Researcher: The target is an N-acetyltransferase domain-containing protein from Gammaproteobacteria, possibly just one domain of it, and the binder is a 71-residue minibinder.

Target sequence: MANTVQHDANNHCYRVALEGEYQAVVKYQQQGTVLHITSTRVPDELQGKGYGKVMMESVLPEIERAGLTIVPVCSYVAHYLERHPEWQHLRHRP

Starting binder: GNLEEMSEKELEEFFKKNAEDFVNAGVSDEEEEKEDFFYFLYKIAKKYNPKLVKDYDKYKKLFFKLLKKLQ

The predicted pose of the binder on its target:
């Protein structure tokens, strides 16, 4: 079952629907086609349940489909890319 | 090489900021994931400041204390 992702471009974030009304949020600053991902947040109520992976696996395909690349300013995202080589191609390479 | 004068407080701030990123990402409570993320951060800290990060167990304890405080 896929989680609904909203690209909230006006607020520079992606929102991932989780349980009920809860959402994960991935915030970025954009330079051209490069997203500098500055923070990721799963609501406190849902921490410890593995929703960080759900968040990343929902958002990274949307970034890929849009032809964008990322700079992982957020260390969780940097770590995620290191542990998931199938997504390494999204990392911006100057 | 950086100087030994990069303070223990600066290393603590590094781990604090990154502990916030980890907690905010809502990862599982599995000890292996926490230890793996700590190791990732430790490698970064060691690269920036090789003289200050010789004490792995000290900073691991600090990191896990910070995680618990933030949760």
């Amino acid at each position: 079952m896929a989680n609904t992702v909203q690209h909230d471009a006006n607020n520079h974030c992606y929102r991932v629907a989780l349980e009920g009304e809860y959402q994960a949020v991935v915030k970025y600053q954009q330079q051209g086609t490069v997203l500098h991902i500055t923070s990721t947040r799963v609501p406190d109520e849902l921490q410890g349940k593995g929703y960080g992976k759900v968040m990343m696996e929902s958002v990274l395909p949307e970034i890929e489909r849009a032809g964008l690349t990322i700079v992982p300013v957020c260390s969780y995202v940097a770590h995620y890319l290191e542990r998931h080589p199938e997504w390494q191609h999204l990392r911006h390479r100057p | 090489g950086n100087l030994e004068e990069m303070s223990e407080k600066e290393l603590e701030e590094f781990f604090k900021k990154n502990a916030e990123d980890f907690v905010n990402a809502g990862v599982s409570d599995e000890e292996e994931e926490k230890e793996d993320f700590f190791y990732f951060l430790y490698k970064i800290a060691k690269k920036y400041n090789p003289k200050l990060v010789k004490d792995y167990d000290k900073y691991k304890k600090l990191f896990f204390k910070l995680l618990k405080k933030l949760q």

What is the site like?

Modeller: It includes a target strand carrying T40 and R41, loop residues V42 and Q47 to G50, and a helix bearing Y51, G52 and M55. Beside C74, another helix presents S75, Y76, A78, H79, E82 and R83. Every effect here comes from rating a predicted interface, and neither structures nor outcomes are experimentally confirmed.

Researcher: With the starting design as the reference, what do G26W and F40S do together?

Modeller: Binder G26 sits in a loop, lightly touching target V42 and Q47 to G52, while F40 in helix 2 rests against target A78, H79 and E82. The pair is expected to reduce affinity greatly. No reliable pose emerges. Tryptophan may not fit, and serine offers little packing surface, but their effects cannot be separated.

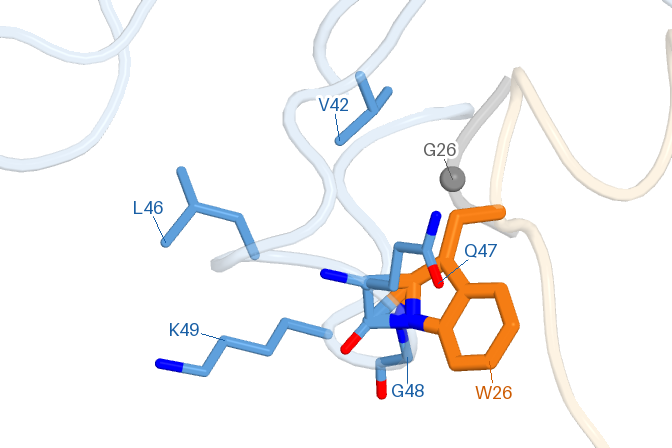
G26W near target V42 and L46 to K49, with the old side chain gray, the new one orange and target residues blue. Throughout, dashed lines are the polar contacts of just the one model drawn; the text follows the consensus of the predictions, so the two can differ.

Researcher: What about D29Y in the binder's loop, where the aspartate grazes target G48?

Modeller: Predicted affinity stays about the same. The tyrosine lies against G48, but that contact apparently adds little, so the reference stands.

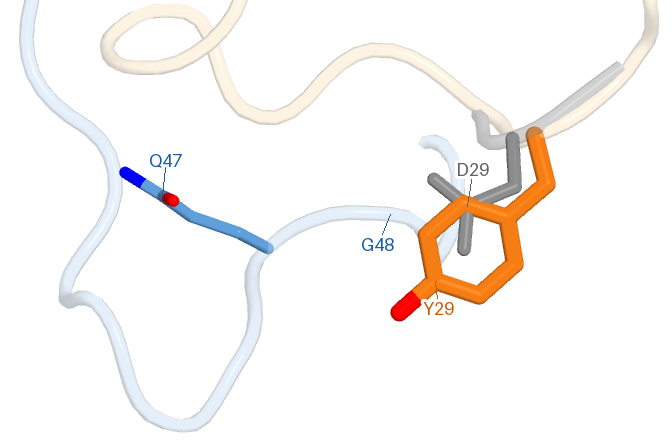
D29Y beside target Q47 and G48.

Researcher: Binder K17, in helix 1, has no lasting target contact. How does K17N fare?

Modeller: It is expected to leave affinity essentially unchanged. Asparagine finds no steady partner either, which probably explains the indifference.

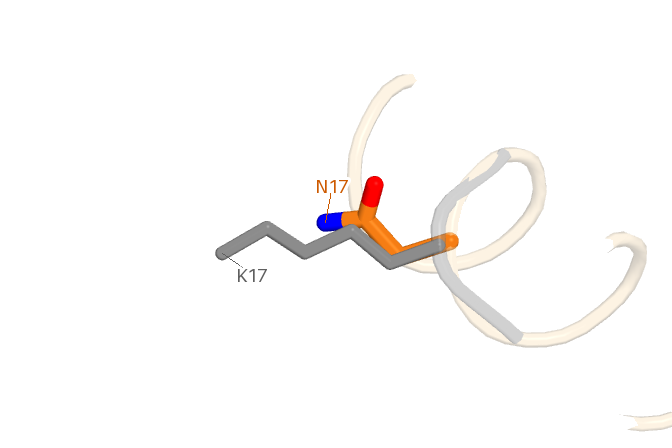
K17N, with no target residue near enough to draw.

Researcher: Suppose D29L is combined with F37D.

Modeller: D29 only brushes target G48, while F37 in binder helix 2 lies against target S75 and H79. This mutant is expected to reduce affinity, and it cannot be placed on the target with confidence. Trading an aromatic surface for a small charged group may be costly, although the leucine could contribute.

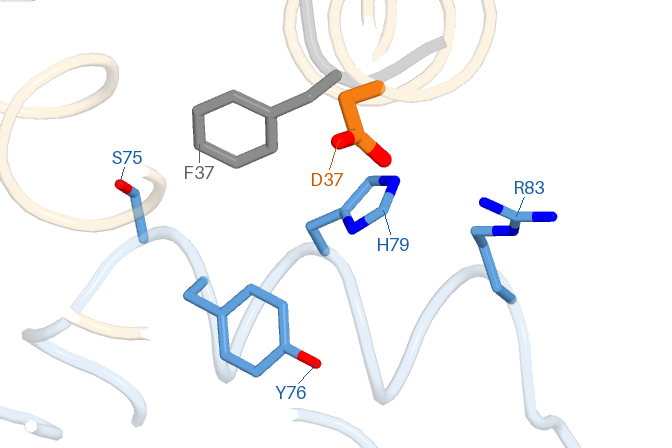
F37D with target S75, Y76, H79 and R83.

Researcher: And D29A with F37E, replacing those same neighbours of target G48, S75 and H79?

Modeller: Reduced affinity is predicted here too. A29 has no stable contact, and E37 packs only against H79. Binder F22 now meets target S75, Y76 and H79, but backbone hydrogen bonds from binder A25 to target G52 and binder V27 to target G48 disappear. Both mutants suggest that an acid suits position 37 poorly, though neither isolates it.

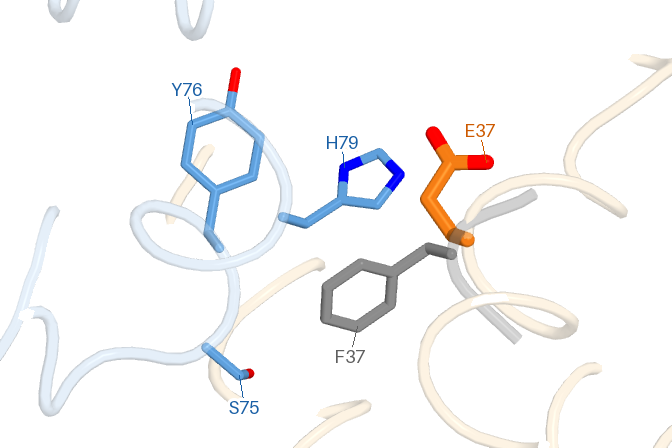
F37E with target S75, Y76 and H79.

Researcher: Binder loop residue V27 has that backbone bond to target G48 and leans on target Y76. What does V27A do?

Modeller: It is expected to enhance affinity greatly, and this mutant becomes the reference. Alanine keeps both contacts, while the backbones of binder V23 and A25 lose their hydrogen bonds to target Q47 and G52, respectively. The contacts do not explain the gain. Perhaps a smaller, unbranched side chain lets the loop settle more comfortably.

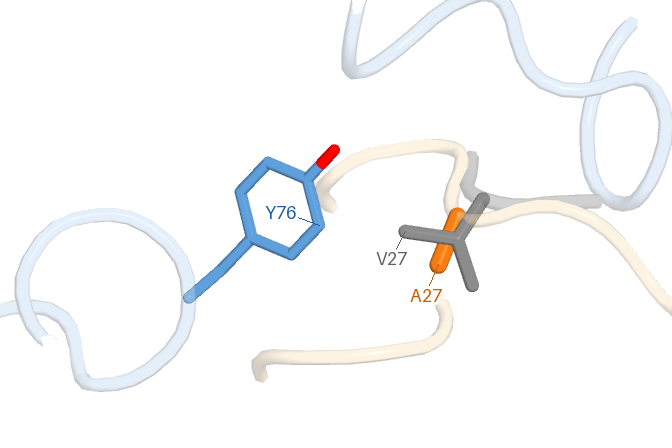
V27A beside target Y76.

Researcher: With A27 in place, what happens with D29Y?

Modeller: In this reference, D29 rests against target G48 and shares a backbone hydrogen bond with it. The replacement is expected to reduce affinity sharply. Tyrosine keeps that bond, reaches target Y76 and H79, and hydrogen-bonds to H79 in a shifted pose. Binder D21 and S28 gain contacts, but binder N18, N24 and G26 lose hydrogen bonds to target S75, V42 and G50, respectively. The shift seems to cost more than it gains, so a replacement tolerated in one background can hurt in another.

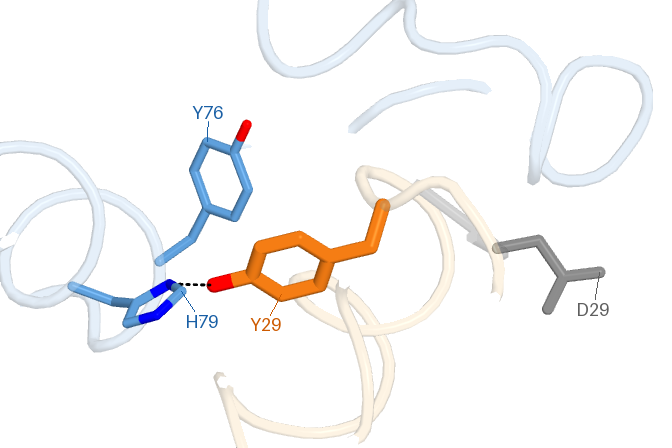
D29Y near target Y76 and H79, with the old binder laid onto the new pose.

Researcher: S28, in the same loop, skims target G48, K49 and G50. How about S28E?

Modeller: That is expected to reduce affinity. Glutamate settles against G50, with no salt bridge to K49. Binder G26 loses its backbone bond to G50, and binder D21 loses its packing with target C74 and its bond to the S75 backbone. The longer side chain may nudge the binder out of place.

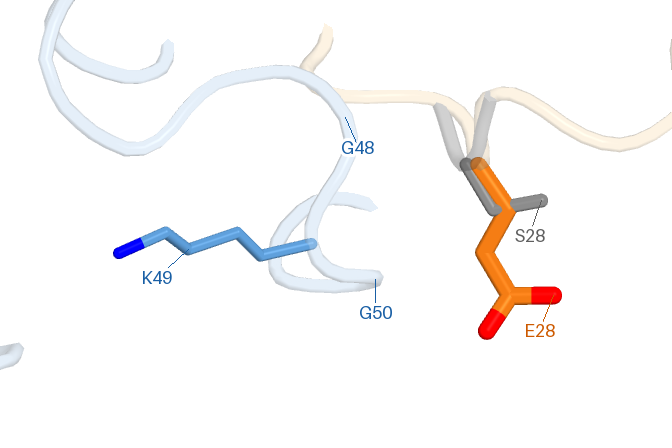
S28E alongside target G48, K49 and G50.

Researcher: What comes of pairing D36L and F40N in helix 2?

Modeller: D36 hydrogen-bonds to target H79 and forms a salt bridge with R83, while F40 covers target A78, H79 and E82. A large reduction in affinity is predicted. L36 hardly reaches its neighbours, and N40 offers just a hydrogen bond to E82. The salt bridge from binder K43 to E82 also goes, as do the A27 bond to target G48 and F37's packing with target Y76. Lost charge pairing and lost aromatic surface could each be responsible.

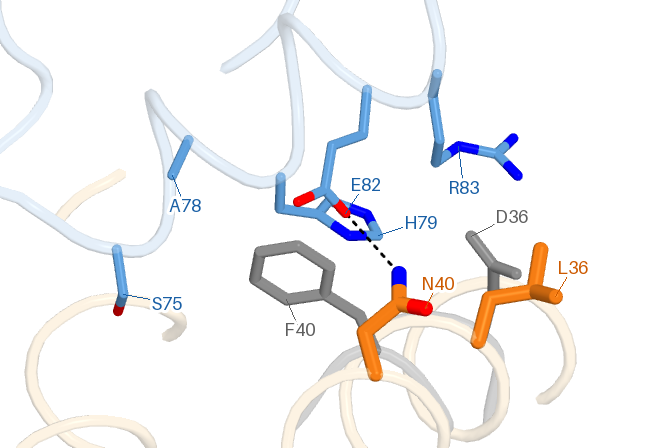
F40N and D36L with target A78, H79, E82 and R83.

Researcher: Binder N18 in helix 1 hydrogen-bonds to target S75, and binder L52 in helix 3 has no regular target contact. What about N18G with L52M?

Modeller: Together they are expected to enhance affinity, and both join V27A in the reference. G18 only grazes S75 and M52 stays off the interface, but binder A25 regains its backbone bond to target G52. Either replacement might subtly adjust how the helices sit, so neither earns the credit alone.

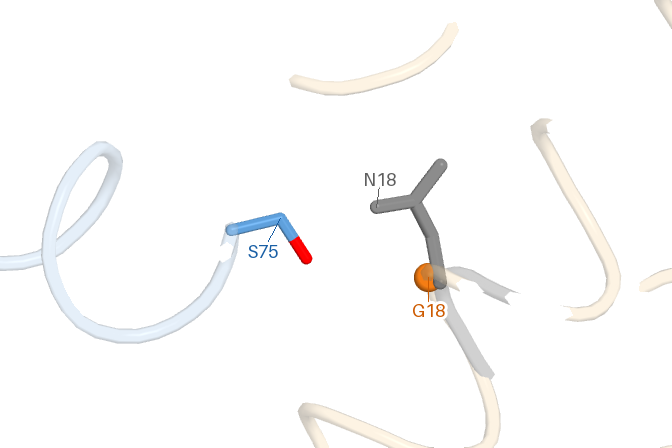
N18G next to target S75.

Researcher: V23 in helix 1 now just brushes target Q47, and L66 in helix 3 has no steady partner on the target. What do V23I and L66I give?

Modeller: Little change in affinity is expected. The contacts stay as they are, as seems reasonable for conservative replacements at or beyond the interface's edge. Neither is kept.

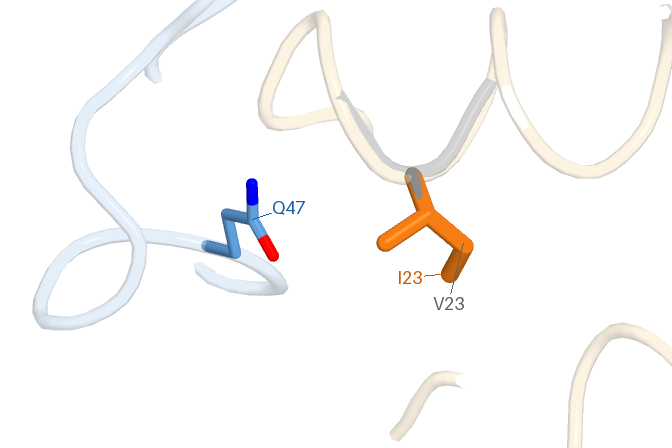
V23I near target Q47.

Researcher: How does the binder respond to N24F with L41F?

Modeller: N24 in helix 1 hydrogen-bonds to target R41 and, backbone to backbone, to V42. Binder L41 in helix 2 lightly touches target S75. The mutant is expected to reduce affinity. F24 keeps the backbone bond and lies against R41, while F41 presses on S75. Losing a polar partner for the arginine may matter, as may the extra bulk at either position.

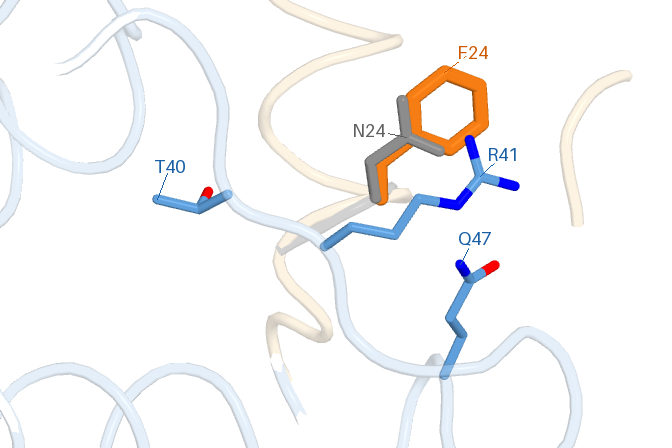
N24F with target T40, R41 and Q47.

Researcher: Binder A25, at the end of helix 1, bonds to the target G52 backbone and sits against Y76. What does A25L do?

Modeller: Predicted affinity falls steeply. There is no dependable pose from which to read contacts, but the likely reason is that leucine is too large for this spot.

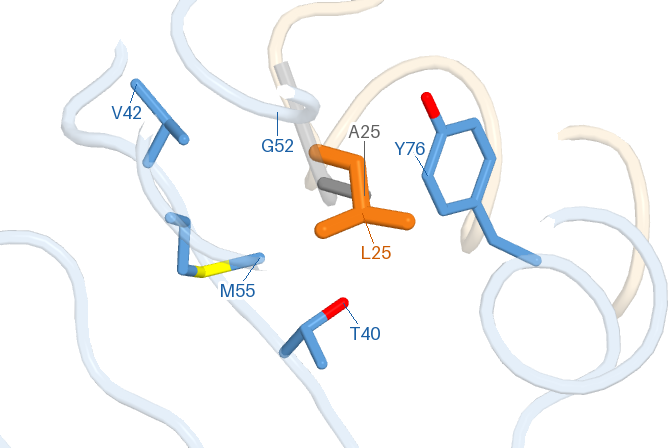
A25L among target T40, V42, G52, M55 and Y76.

Researcher: And F64K in helix 3, where the phenylalanine makes no sustained target contact?

Modeller: Affinity is expected to hold roughly level, presumably because lysine also stays clear of the target. The reference is unchanged.

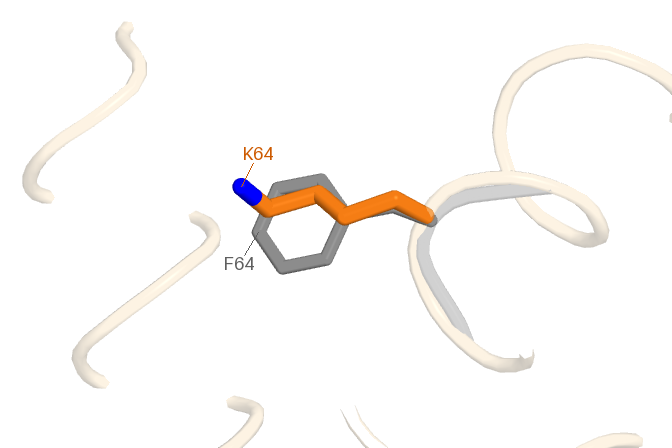
F64K, with no target residue close enough to show.

Researcher: What if A25V comes with G26N?

Modeller: A25 meets target G52 and Y76, and G26 here forms backbone hydrogen bonds with target G50, Y51 and G52. The combination is expected to reduce affinity greatly. V25 contacts target T40, M55 and Y76, while N26 lies against Q47 and bonds to the V42 and G48 backbones. Their bonds to G50 through G52 vanish, as does binder D29's bond to G48. Larger residues probably prevent the close backbone approach, though the blame cannot be divided.

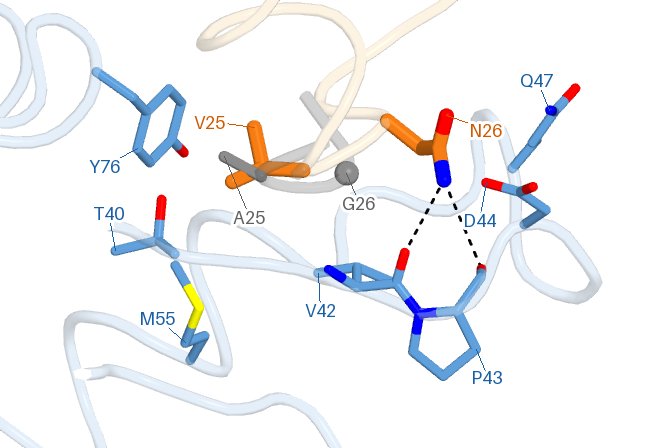
G26N and A25V near target T40, V42, Q47, M55 and Y76.

Researcher: Take N24E with A25G, where N24 bonds to target R41 and V42, and A25 meets target G52 and Y76. What follows?

Modeller: No appreciable change in affinity is predicted, so the reference stays. E24 forms a salt bridge with R41 and keeps the V42 bond. G25 loses the G52 bond and makes only glancing contacts, and binder A27 comes away from Y76. A better charge pair may offset poorer packing, or both effects may be small.

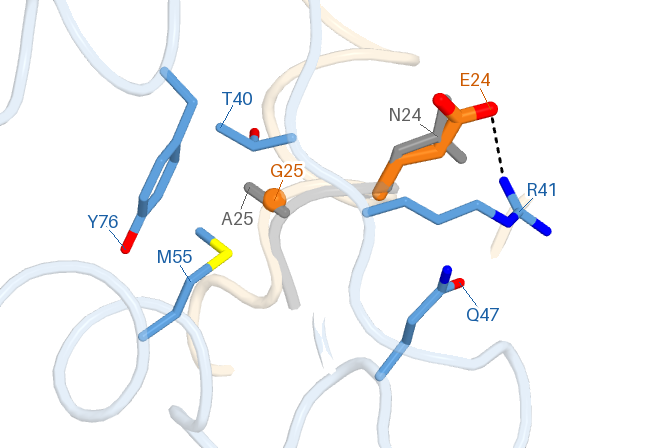
A25G and N24E with target T40, R41, Q47, M55 and Y76.

Researcher: Binder D29 still rests on target G48 and bonds to its backbone. How does D29M compare?

Modeller: It is expected to leave affinity about where it is, and it is not carried forward. Methionine preserves both contacts, suggesting that they do not need the aspartate's charge.

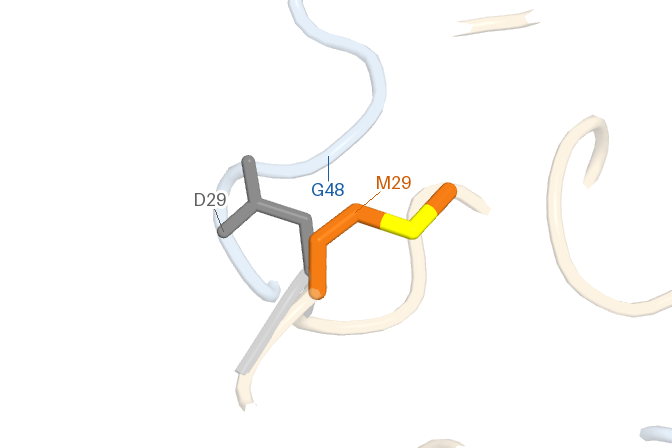
D29M beside target G48.

Researcher: Which design is best overall?

Modeller: The one carrying N18G, V27A and L52M. Its interface is confidently predicted, and the replacements together are expected to enhance affinity greatly over the start.

Its sequence is: GNLEEMSEKELEEFFKKGAEDFVNAGASDEEEEKEDFFYFLYKIAKKYNPKMVKDYDKYKKLFFKLLKKLQ

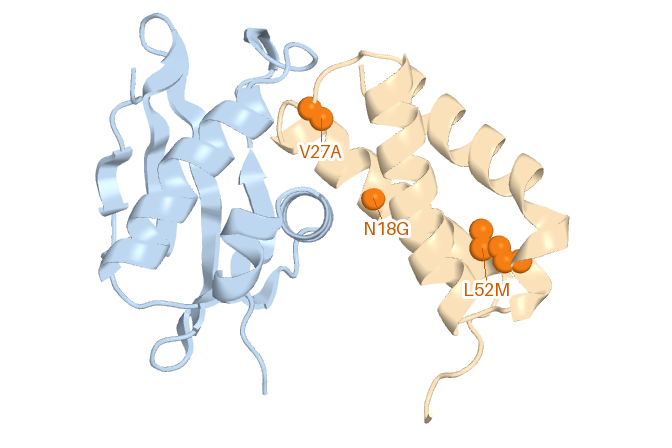
The final complex, with the target pale blue, the binder pale orange and side chains that differ from the start as orange spheres.

Researcher: What does this target want from a binder?

Modeller: The predictions favor small residues at binder positions 25 to 27, with Ala-Gly-Ala bringing the backbone against target G50 to G52 and both alanines against Y76. Nearby, binder D21 engages target C74 and S75, and position 24 seems to suit a polar partner for target R41. Binder position 29 holds target G48 through its backbone and accepts aspartate or methionine. Glycine at 18 and methionine at 52 are supported only as a pair.

Along the target helix from S75 to R83, the predictions favor keeping the binder's aromatic F37 and F40, with D36 paired to target R83 and K43 to target E82, although that evidence comes from contacts and combined replacements. They argue against leucine at 25, glutamate at 28 and, once A27 is present, tyrosine at 29. Less certainly, they discourage anything larger than glycine at 26, acids at 37 and small polar residues at 40.